Q: The target is the ribosomal protein S18 acetylase RimI-like enzyme from Microbacteriaceae, and the binder is a 63-residue minibinder. Their sequences come first.

Target: MTTIRRGVAEDSHSVFLLARQFQTGRVPINIDDFQIAYENVLRHRDQETNVLFVVENDMSVVVGYSLMSVSRLLHASGLTAFLQEIVVDAEERGSGLGSSLVDANESYCVSRGVRQLSMATSRAGEFYHRLGYHAVGEYFKKVLELG

Starting binder: QEAKRKARAAAFRQLIAELLAERKITVISNETIDKLFDILRKNIDAPTMEEMRELFEEVLKEV

Modelled complex:
């Protein structure tokens, strides 16, 4: 039986290897920079604006994760959430772990009064459609040069 | 068998994660990470955990 739980500090290297597996850019994921970002995601605060879930397989090995941001939008009456990352180990594709992670994030949102969950995808539209999501716009990105 | 291969792949990835933590590795190149995954993929059906640990450690000695 697979288990979904909040990620903890001890998961950092497992999450790093999963994130590295799906890197698509030319910039390598540096473990030092990853550790800093991971610690920031896990900082204990009064707000829960960074929600990290991990999924464990039957042998209690972490085989996937998701990172969701929760924020208040002025044009929305309440909190909204954006699924920033969802990664399932390549060997686990087609096993339903991706939908299980989305379900965990949706349940978290409902329990906290978060009224909508959105994501951007270039290739997973059919997956999200089967989960009840609908396309509502375009996602634009610009890489900024830092001075 | 697919279920067995999945379990072994997960176990070997966990072993890599444990070795990185044990060695307190803070910087690692994409080439080295790719070598670890190549070893995992090419040897998914054969080595024991101990044998695989030794293969990973040989790569990591240069980190």

Every structure and every binding outcome discussed here is a computer prediction; none has been measured in a laboratory. The first mutant carries four replacements: tyrosine in place of Ile16 and of Ala21 in the binder's first helix, and leucine in place of Asp34 and valine in place of Phe37 in its second. How does it fare?

A: It ranks worse than the starting design, which stays the best so far. In that design, binder Ile16 packs against target Leu17, Ala21 against His13, and Phe37 against Leu17 and Arg20, while Asp34 forms a salt bridge with Arg20. The mutant's pose is too uncertain to show what replaces them. Leucine has no charge to offer Arg20, which may contribute, but four changes at once leave the blame unassigned.

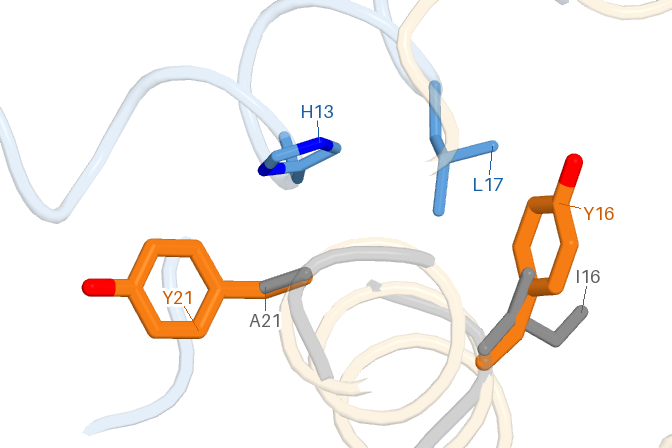
Tyrosine in place of binder Ile16 and Ala21, laid onto the earlier design's pose, with the old side chains gray, the new ones orange, and target His13 and Leu17 blue. The close-ups each come from a single predicted structure, whose polar contacts are dashed; a bond that most other predictions lack is treated as absent in the text.

Q: The next mutant has tyrosine in place of Ala21 again, now with asparagine in place of Thr26 in the loop after the first helix. Does it bind better?

A: No, its predicted binding is weaker, and the starting design remains the reference. There, Ala21 rests on target His13, and Thr26 shares a backbone-to-backbone hydrogen bond with target Asp32. That bond does not directly involve the threonine side chain, so its chemistry gives no clear reason for the drop. The new contacts cannot be read reliably, and the two replacements are not separated.

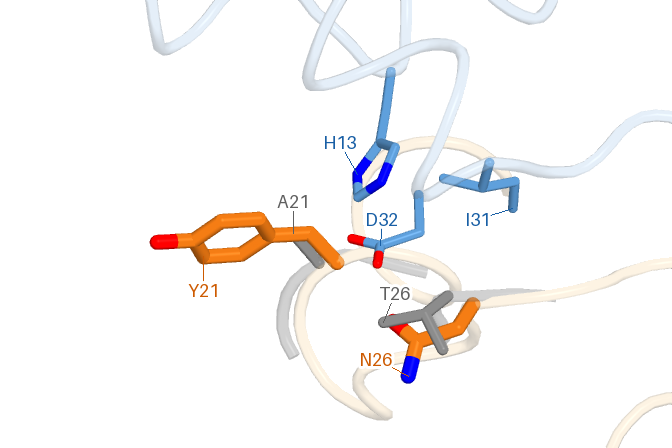
Asparagine in place of binder Thr26 and tyrosine in place of Ala21, with target His13, Ile31 and Asp32.

Q: What about a single replacement in the third helix, lysine in place of Glu54?

A: Predicted affinity is essentially unchanged, so the replacement is not carried forward. Neither the old glutamate nor the new lysine keeps a steady contact with the target. Reversing the charge probably matters little here because the position lies away from the interface.

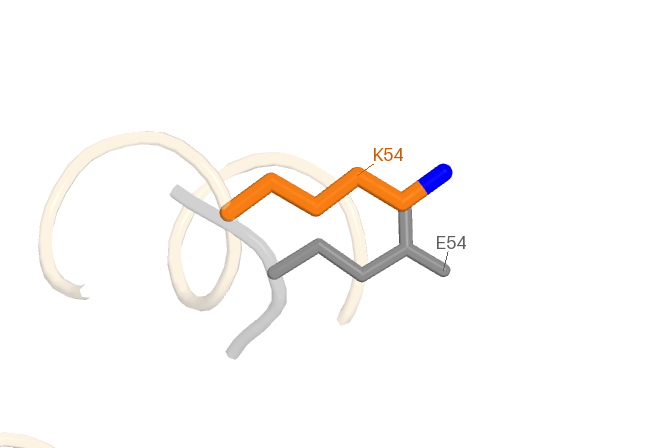
Lysine in place of binder Glu54, with no target residue close enough to be drawn.

Q: Another mutant pairs serine in place of Ala21 with tryptophan in place of Asn30, at the second helix. What happens?

A: It is inferior by the score, and the starting design stands. Asn30 is busy in that design: its backbone and its side chain each hydrogen-bond to target Arg20, and it packs against Arg20 and Pro28. A large aromatic ring is a poor stand-in for a small polar side chain, which may explain part of the loss. The serine could also contribute, and the mutant's own contacts are unclear.

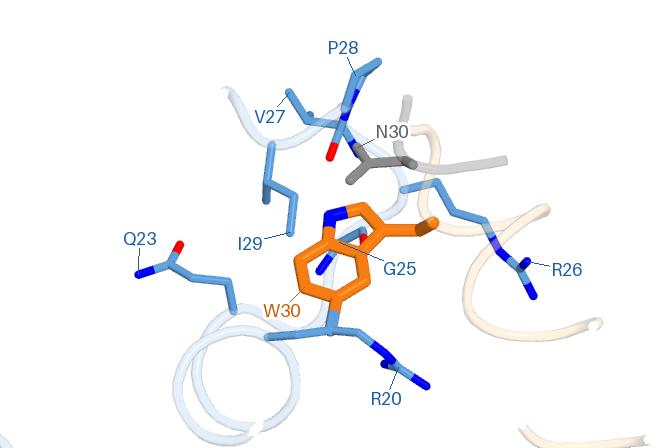
Tryptophan in place of binder Asn30, with target Arg20, Gln23, Gly25, Arg26, Val27, Pro28 and Ile29.

Q: Now one loop replacement alone: asparagine in place of Ile28. Where does it rank?

A: Worse than the best design so far, which is still the starting one. Ile28 packs against target Phe16 and Ile31, both hydrophobic. Asparagine is polar, so it likely suits that greasy surface less well. Since nothing else changes, the predicted loss belongs to this replacement, though the new contacts themselves remain uncertain.

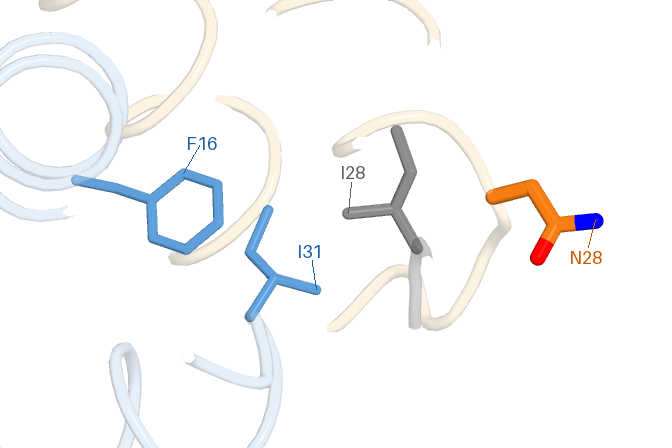
Asparagine in place of binder Ile28, laid onto the earlier design's pose, with target Phe16 and Ile31.

Q: Next come glycine in place of Ala10, valine in place of Ile28, proline in place of Asp34 and tyrosine in place of Phe37. Does this mutant gain anything?

A: It ranks worse, and none of the four is kept. The replaced residues all touch the target: Ala10 meets Val61, Ile28 meets Phe16 and Ile31, Asp34 pairs with Arg20, and Phe37 packs on Leu17 and Arg20. Proline, like the leucine tried earlier, cannot supply the negative charge facing Arg20. That is one plausible cause among four, with no dependable pose to settle it.

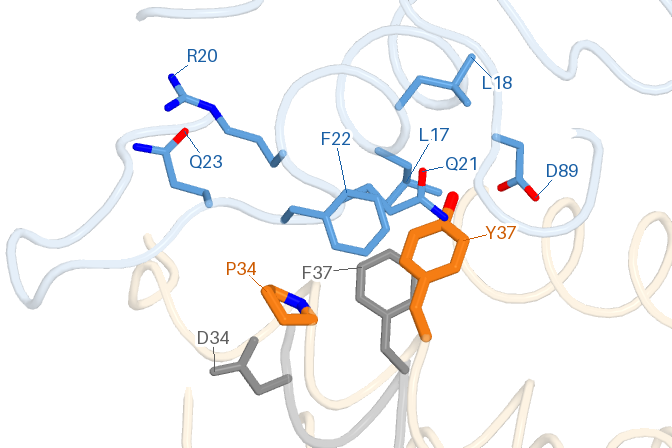
Tyrosine in place of binder Phe37 and proline in place of Asp34, with target residues including Leu17, Arg20, Gln21 and Asp89.

Q: And tryptophan in place of Leu20, leucine in place of Ile25, aspartate in place of Asn30 and tyrosine in place of Phe37?

A: Predicted binding is weaker once more, so the starting design carries on. Leu20 packs on target His13 and Phe16, whereas Ile25 only grazes His13 and Ile31. Tryptophan is much bulkier than leucine and may not fit the same space. Asn30 and Phe37 also change, however, and the combined result cannot be divided among them.

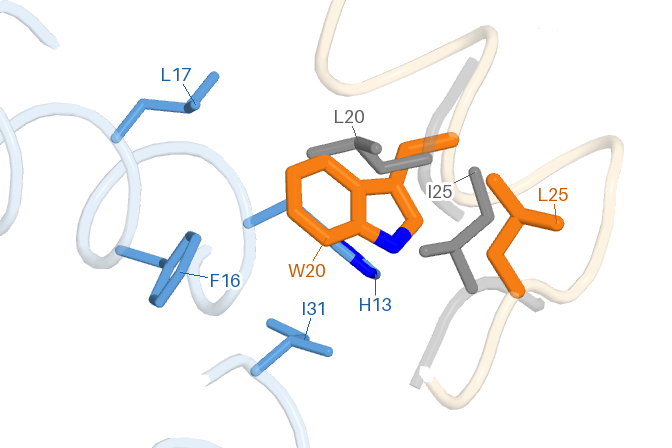
Tryptophan in place of binder Leu20 and leucine in place of Ile25, with target His13, Phe16, Leu17 and Ile31.

Q: What if leucine replaces Arg13 in the first helix and methionine replaces Phe37?

A: The mutant ranks about level with the best design so far, and is not adopted. Arg13 gives up a salt bridge with target Asp89, while the new leucine packs on Leu17. Met37 only brushes Gln21, having lost Phe37's packing on Leu17 and Arg20, and Asn30's backbone bond to Arg20 disappears. The new hydrophobic contact may offset some of these losses; the pair does not show how much each replacement matters.

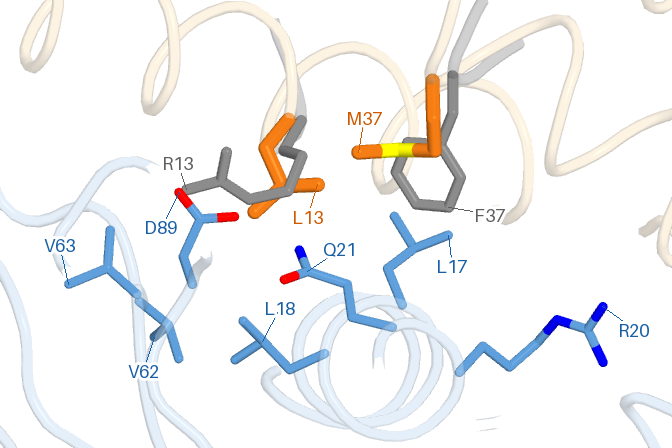
Leucine in place of binder Arg13 and methionine in place of Phe37, with target residues including Leu17, Arg20, Gln21 and Asp89.

Q: The following mutant has glutamate in place of Lys6, lysine in place of Ala9, aspartate in place of Asn30 and threonine in place of Phe37. Is it superior?

A: It is inferior by the score, leaving the starting design in place. Lys6 and Ala9 both pack against target Glu91. Glutamate at position 6 would put a negative charge near another negative charge, a likely source of repulsion. With Asn30 and Phe37 altered too, and the pose unclear, that remains only a partial explanation.

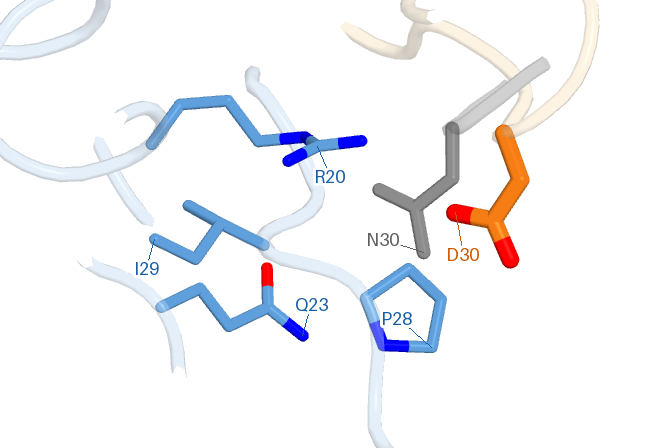
Aspartate in place of binder Asn30, laid onto the earlier design's pose, with target Arg20, Gln23, Pro28 and Ile29.

Q: Threonine in place of Ile25 is a single loop replacement. What does it do?

A: Predicted affinity rises, and this mutant becomes the best design so far. The contacts do not fully explain why. Ile25 barely reached the target, and Thr25 has no steady contact at all. Elsewhere, Leu20 gains packing on target Ile31, and Asn30's side chain gains a hydrogen bond to the backbone of Pro28. Against that, Ala21 loses its packing on His13 and Thr26 its backbone bond with Asp32.

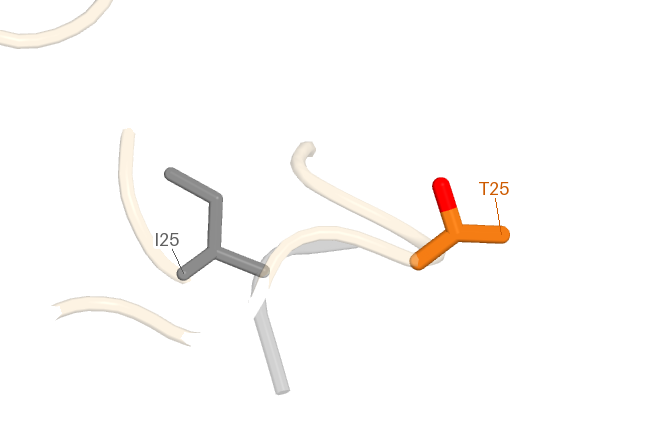
Threonine in place of binder Ile25, with the old binder laid onto the new pose and no target residue close enough to be drawn.

Q: With Thr25 kept, the next mutant adds arginine in place of Lys6 and leucine in place of Pro47, in the loop before the third helix. How does it rank?

A: Better, so both replacements join Thr25 in the best design so far. Lys6 packed on target Glu91; Arg6 packs on Glu91 and Glu92, forms a salt bridge with Glu92, and hydrogen-bonds to the backbone of Glu91. A positive side chain suits this acidic patch, which likely helps. Position 47 has no steady target contact before or after, but leucine's share was not tested separately.

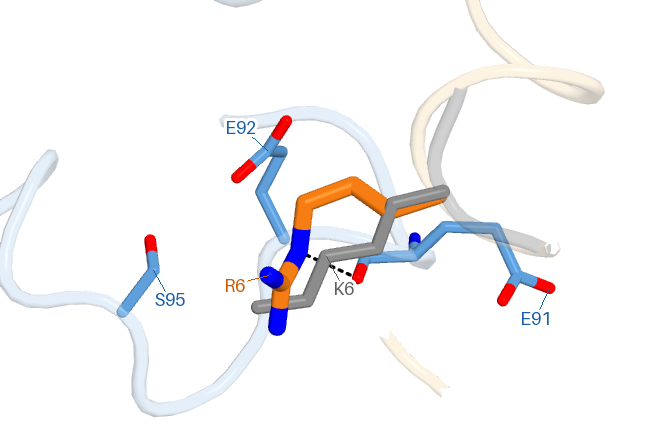
Arginine in place of binder Lys6, with target Glu91, Glu92 and Ser95.

Q: From there, try alanine in place of Leu20, glycine in place of Ala21, aspartate in place of Val27 and serine in place of Ile33. What is the result?

A: Predicted binding is far weaker, and all four are dropped. In the best design so far, Leu20 packs on target His13 and Ile31, and Ile33 on Phe16 and Arg20. Ala21 and Val27 make only marginal contact. Shrinking Leu20 and making position 33 polar probably costs hydrophobic packing, though the uncertain pose cannot confirm it or apportion the loss.

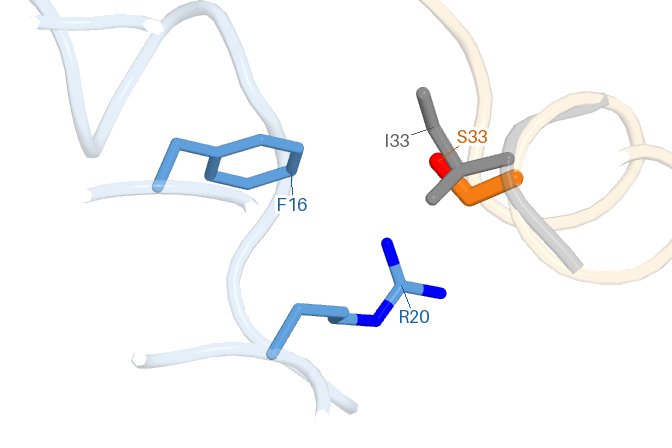
Serine in place of binder Ile33, laid onto the earlier design's pose, with target Phe16 and Arg20.

Q: How about leucine in place of Val27 by itself?

A: It makes no real difference to the ranking, and Val27 stays. Both side chains just touch target Asp32. The two are similar in character, so a near-neutral result is unsurprising.

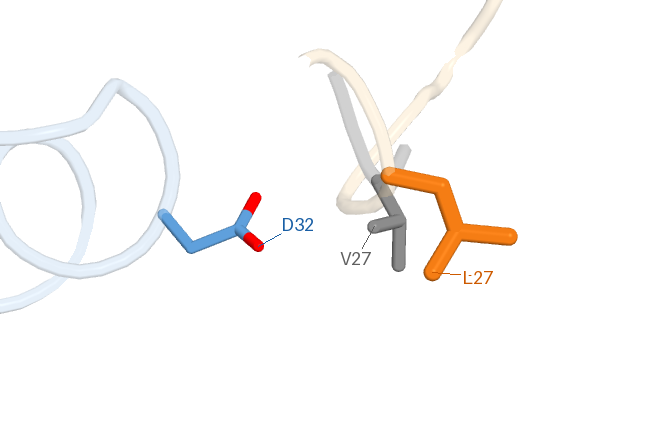
Leucine in place of binder Val27, with target Asp32.

Q: Then lysine in place of Arg6, lysine in place of Ala21, threonine in place of Val27 and tyrosine in place of Asn30?

A: This mutant ranks far worse, so the best design so far is untouched. It gives up Arg6, with its salt bridge to target Glu92, and Asn30, whose backbone bonds to Arg20 and whose side chain bonds to the backbone of Pro28. Tyrosine is much larger than asparagine and may fit poorly there. The new contacts are unreliable, and no single replacement can be held responsible.

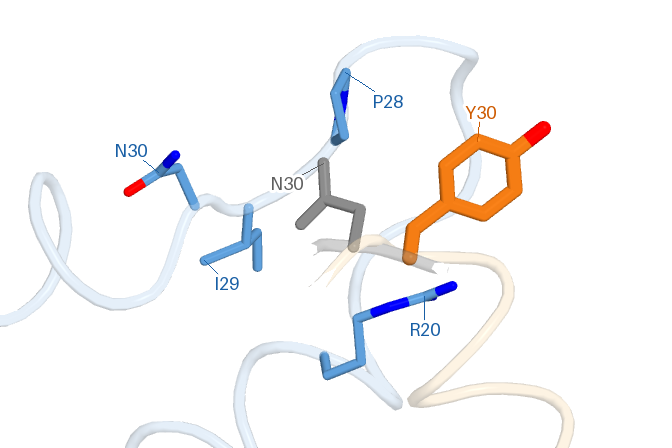
Tyrosine in place of binder Asn30, with target Arg20, Pro28, Ile29 and Asn30.

Q: What happens if isoleucine returns in place of Thr25, with Arg6 and Leu47 retained?

A: Predicted affinity falls, so Thr25 remains. Yet Ile25 does pack on target Ile31, Leu20 gains Phe16 and Leu17, and Ala21 regains His13. On the other side, Arg5 loses its salt bridge and packing with Glu91, and Arg13 its packing on Leu17. Losing the charge pair may outweigh the added hydrophobic contacts.

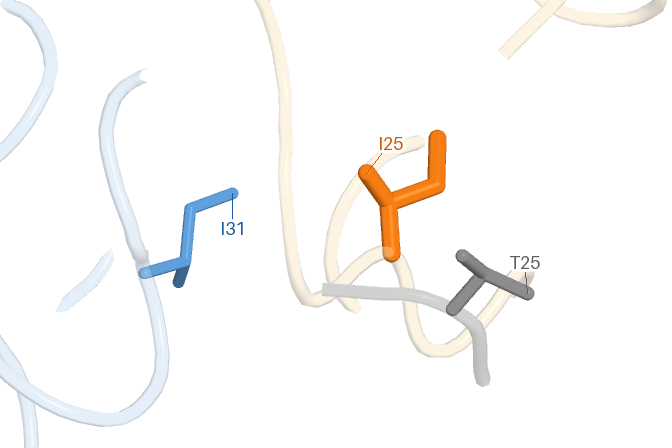
Isoleucine in place of binder Thr25, with the old binder laid onto the new pose and target Ile31 shown.

Q: Another mutant places histidine for Ala10, lysine for Ala17, leucine for Ala21 and leucine for Val27. Does it compete?

A: It is far inferior by the score, and nothing is carried forward. Ala10 packs on target Val61 and Ala17 on His13, so larger side chains at these close contacts may crowd the helix. Leucine at position 27 was nearly neutral alone, which points towards the other replacements or their combination. The pose is too doubtful to say more.

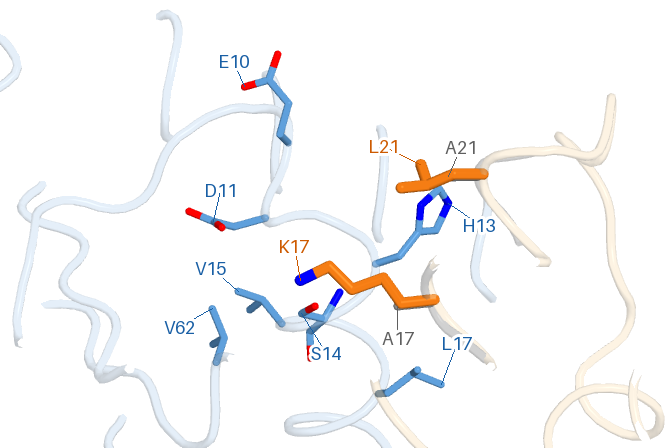
Lysine in place of binder Ala17 and leucine in place of Ala21, laid onto the earlier design's pose, with target residues including His13, Leu17 and Val62.

Q: Now combine lysine in place of Ala21, isoleucine in place of Thr25, leucine in place of Val27 and tyrosine in place of Leu40 in the second helix. Where does that land?

A: It ranks far better and becomes the best design so far, with all four kept alongside Arg6 and Leu47. The binder's pose shifts. Lys21 packs on target His13, Leu27 on Pro28 and Asn30, and Leu20 on Leu17; Thr26 packs on Asp32 and gains a backbone-to-backbone bond with Ile31. Ile25 and Tyr40 make only light contact, with Ile31 and Asp89. Some contacts go, including Asn30's bond to the Pro28 backbone. Alone, Ile25 was worse and Leu27 neutral, so the gain likely depends on the combination or on the other two replacements.

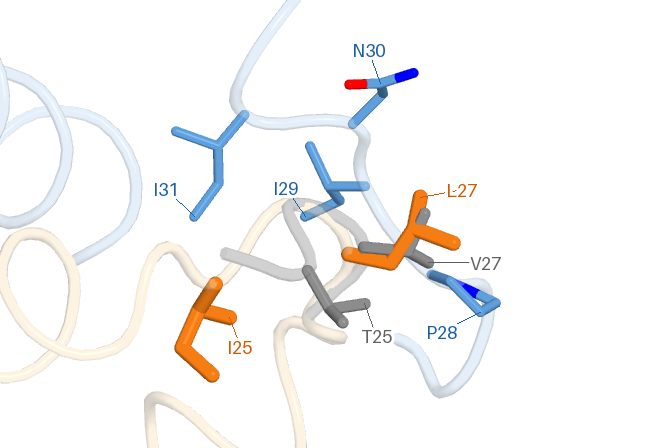
Leucine in place of binder Val27 and isoleucine in place of Thr25, with the old binder laid onto the new pose and target Pro28, Ile29, Asn30 and Ile31 shown.

Q: From this design, what do methionine in place of Ile28 and lysine in place of Ile33 do?

A: Predicted binding is far weaker, and both are rejected. Ile28 packs on target Phe16 and Ile31 and shares a backbone-to-backbone bond with Ile29; Ile33 packs on Phe16 and Arg20. Lysine brings a positive charge close to Arg20, a probable source of repulsion. The methionine was not tested apart from it, and the new pose is unclear.

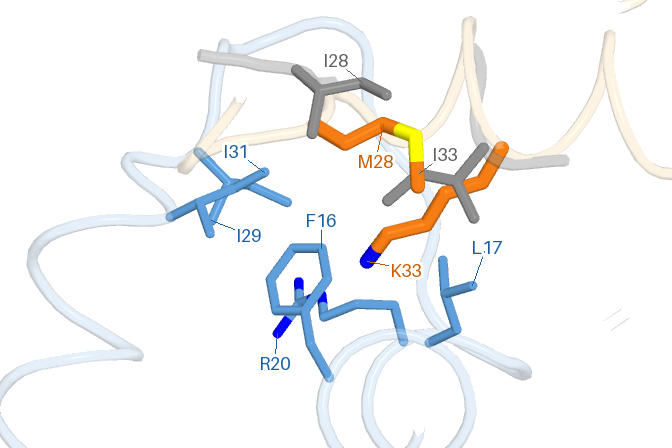
Methionine in place of binder Ile28 and lysine in place of Ile33, laid onto the earlier design's pose, with target Phe16, Leu17, Arg20, Ile29 and Ile31.

Q: Which design is the overall best, and how does it differ from the start?

A: It is the mutant that brought in Lys21, Leu27 and Tyr40, which also carries Arg6 and Leu47. Position 25 is isoleucine again, as at the start. Its predicted affinity is far higher than the starting design's, and its modelled interface is confident.

Final binder: QEAKRRARAAAFRQLIAELLKERKITLISNETIDKLFDIYRKNIDALTMEEMRELFEEVLKEV

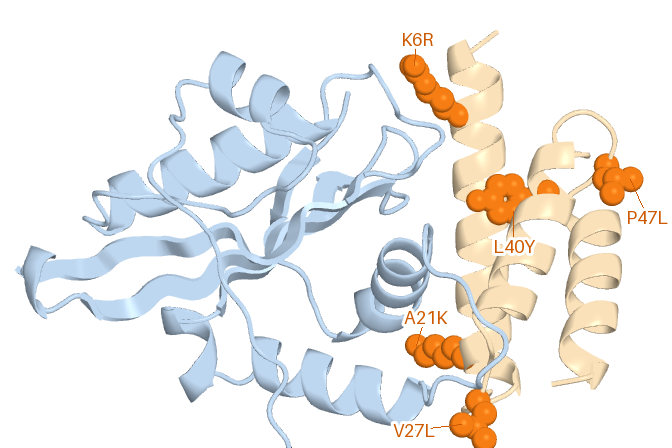
The whole final complex, with the target pale blue, the binder pale orange, and the side chains that differ from the start as orange spheres.

Q: What, then, does this target want from a binder?

A: The predictions favor a hydrophobic core flanked by charge. Binder Ile16, Leu20, Ile28, Ile33 and Phe37 cover target Leu17, Phe16 and Ile31. Asparagine at position 28 is the clearest warning, since it was tested alone; the polar or resized replacements at 20, 33 and 37 came in groups, and methionine at 37 was tolerated beside Leu13.

Around that core, positive side chains suit the target's acidic residues: Arg5 and Arg41 pair with Glu91, Arg6 reaches Glu91 and Glu92, and Arg13 pairs with Asp89. Glutamate at position 6 looks unwise, although Arg13 may be replaceable. Asn30 bonds with Arg20 and the nearby loop, and every mutant that changed it ranked worse, always with other replacements present. Small alanines at 10 and 17 sit close to the target and are best left small, again on grouped evidence.

Positions 21, 25 and 27 depend on their surroundings: Lys21 appears in both a far worse and a far better mutant, and Ile25 loses alone but belongs to the best combination. Position 54 seems free to vary.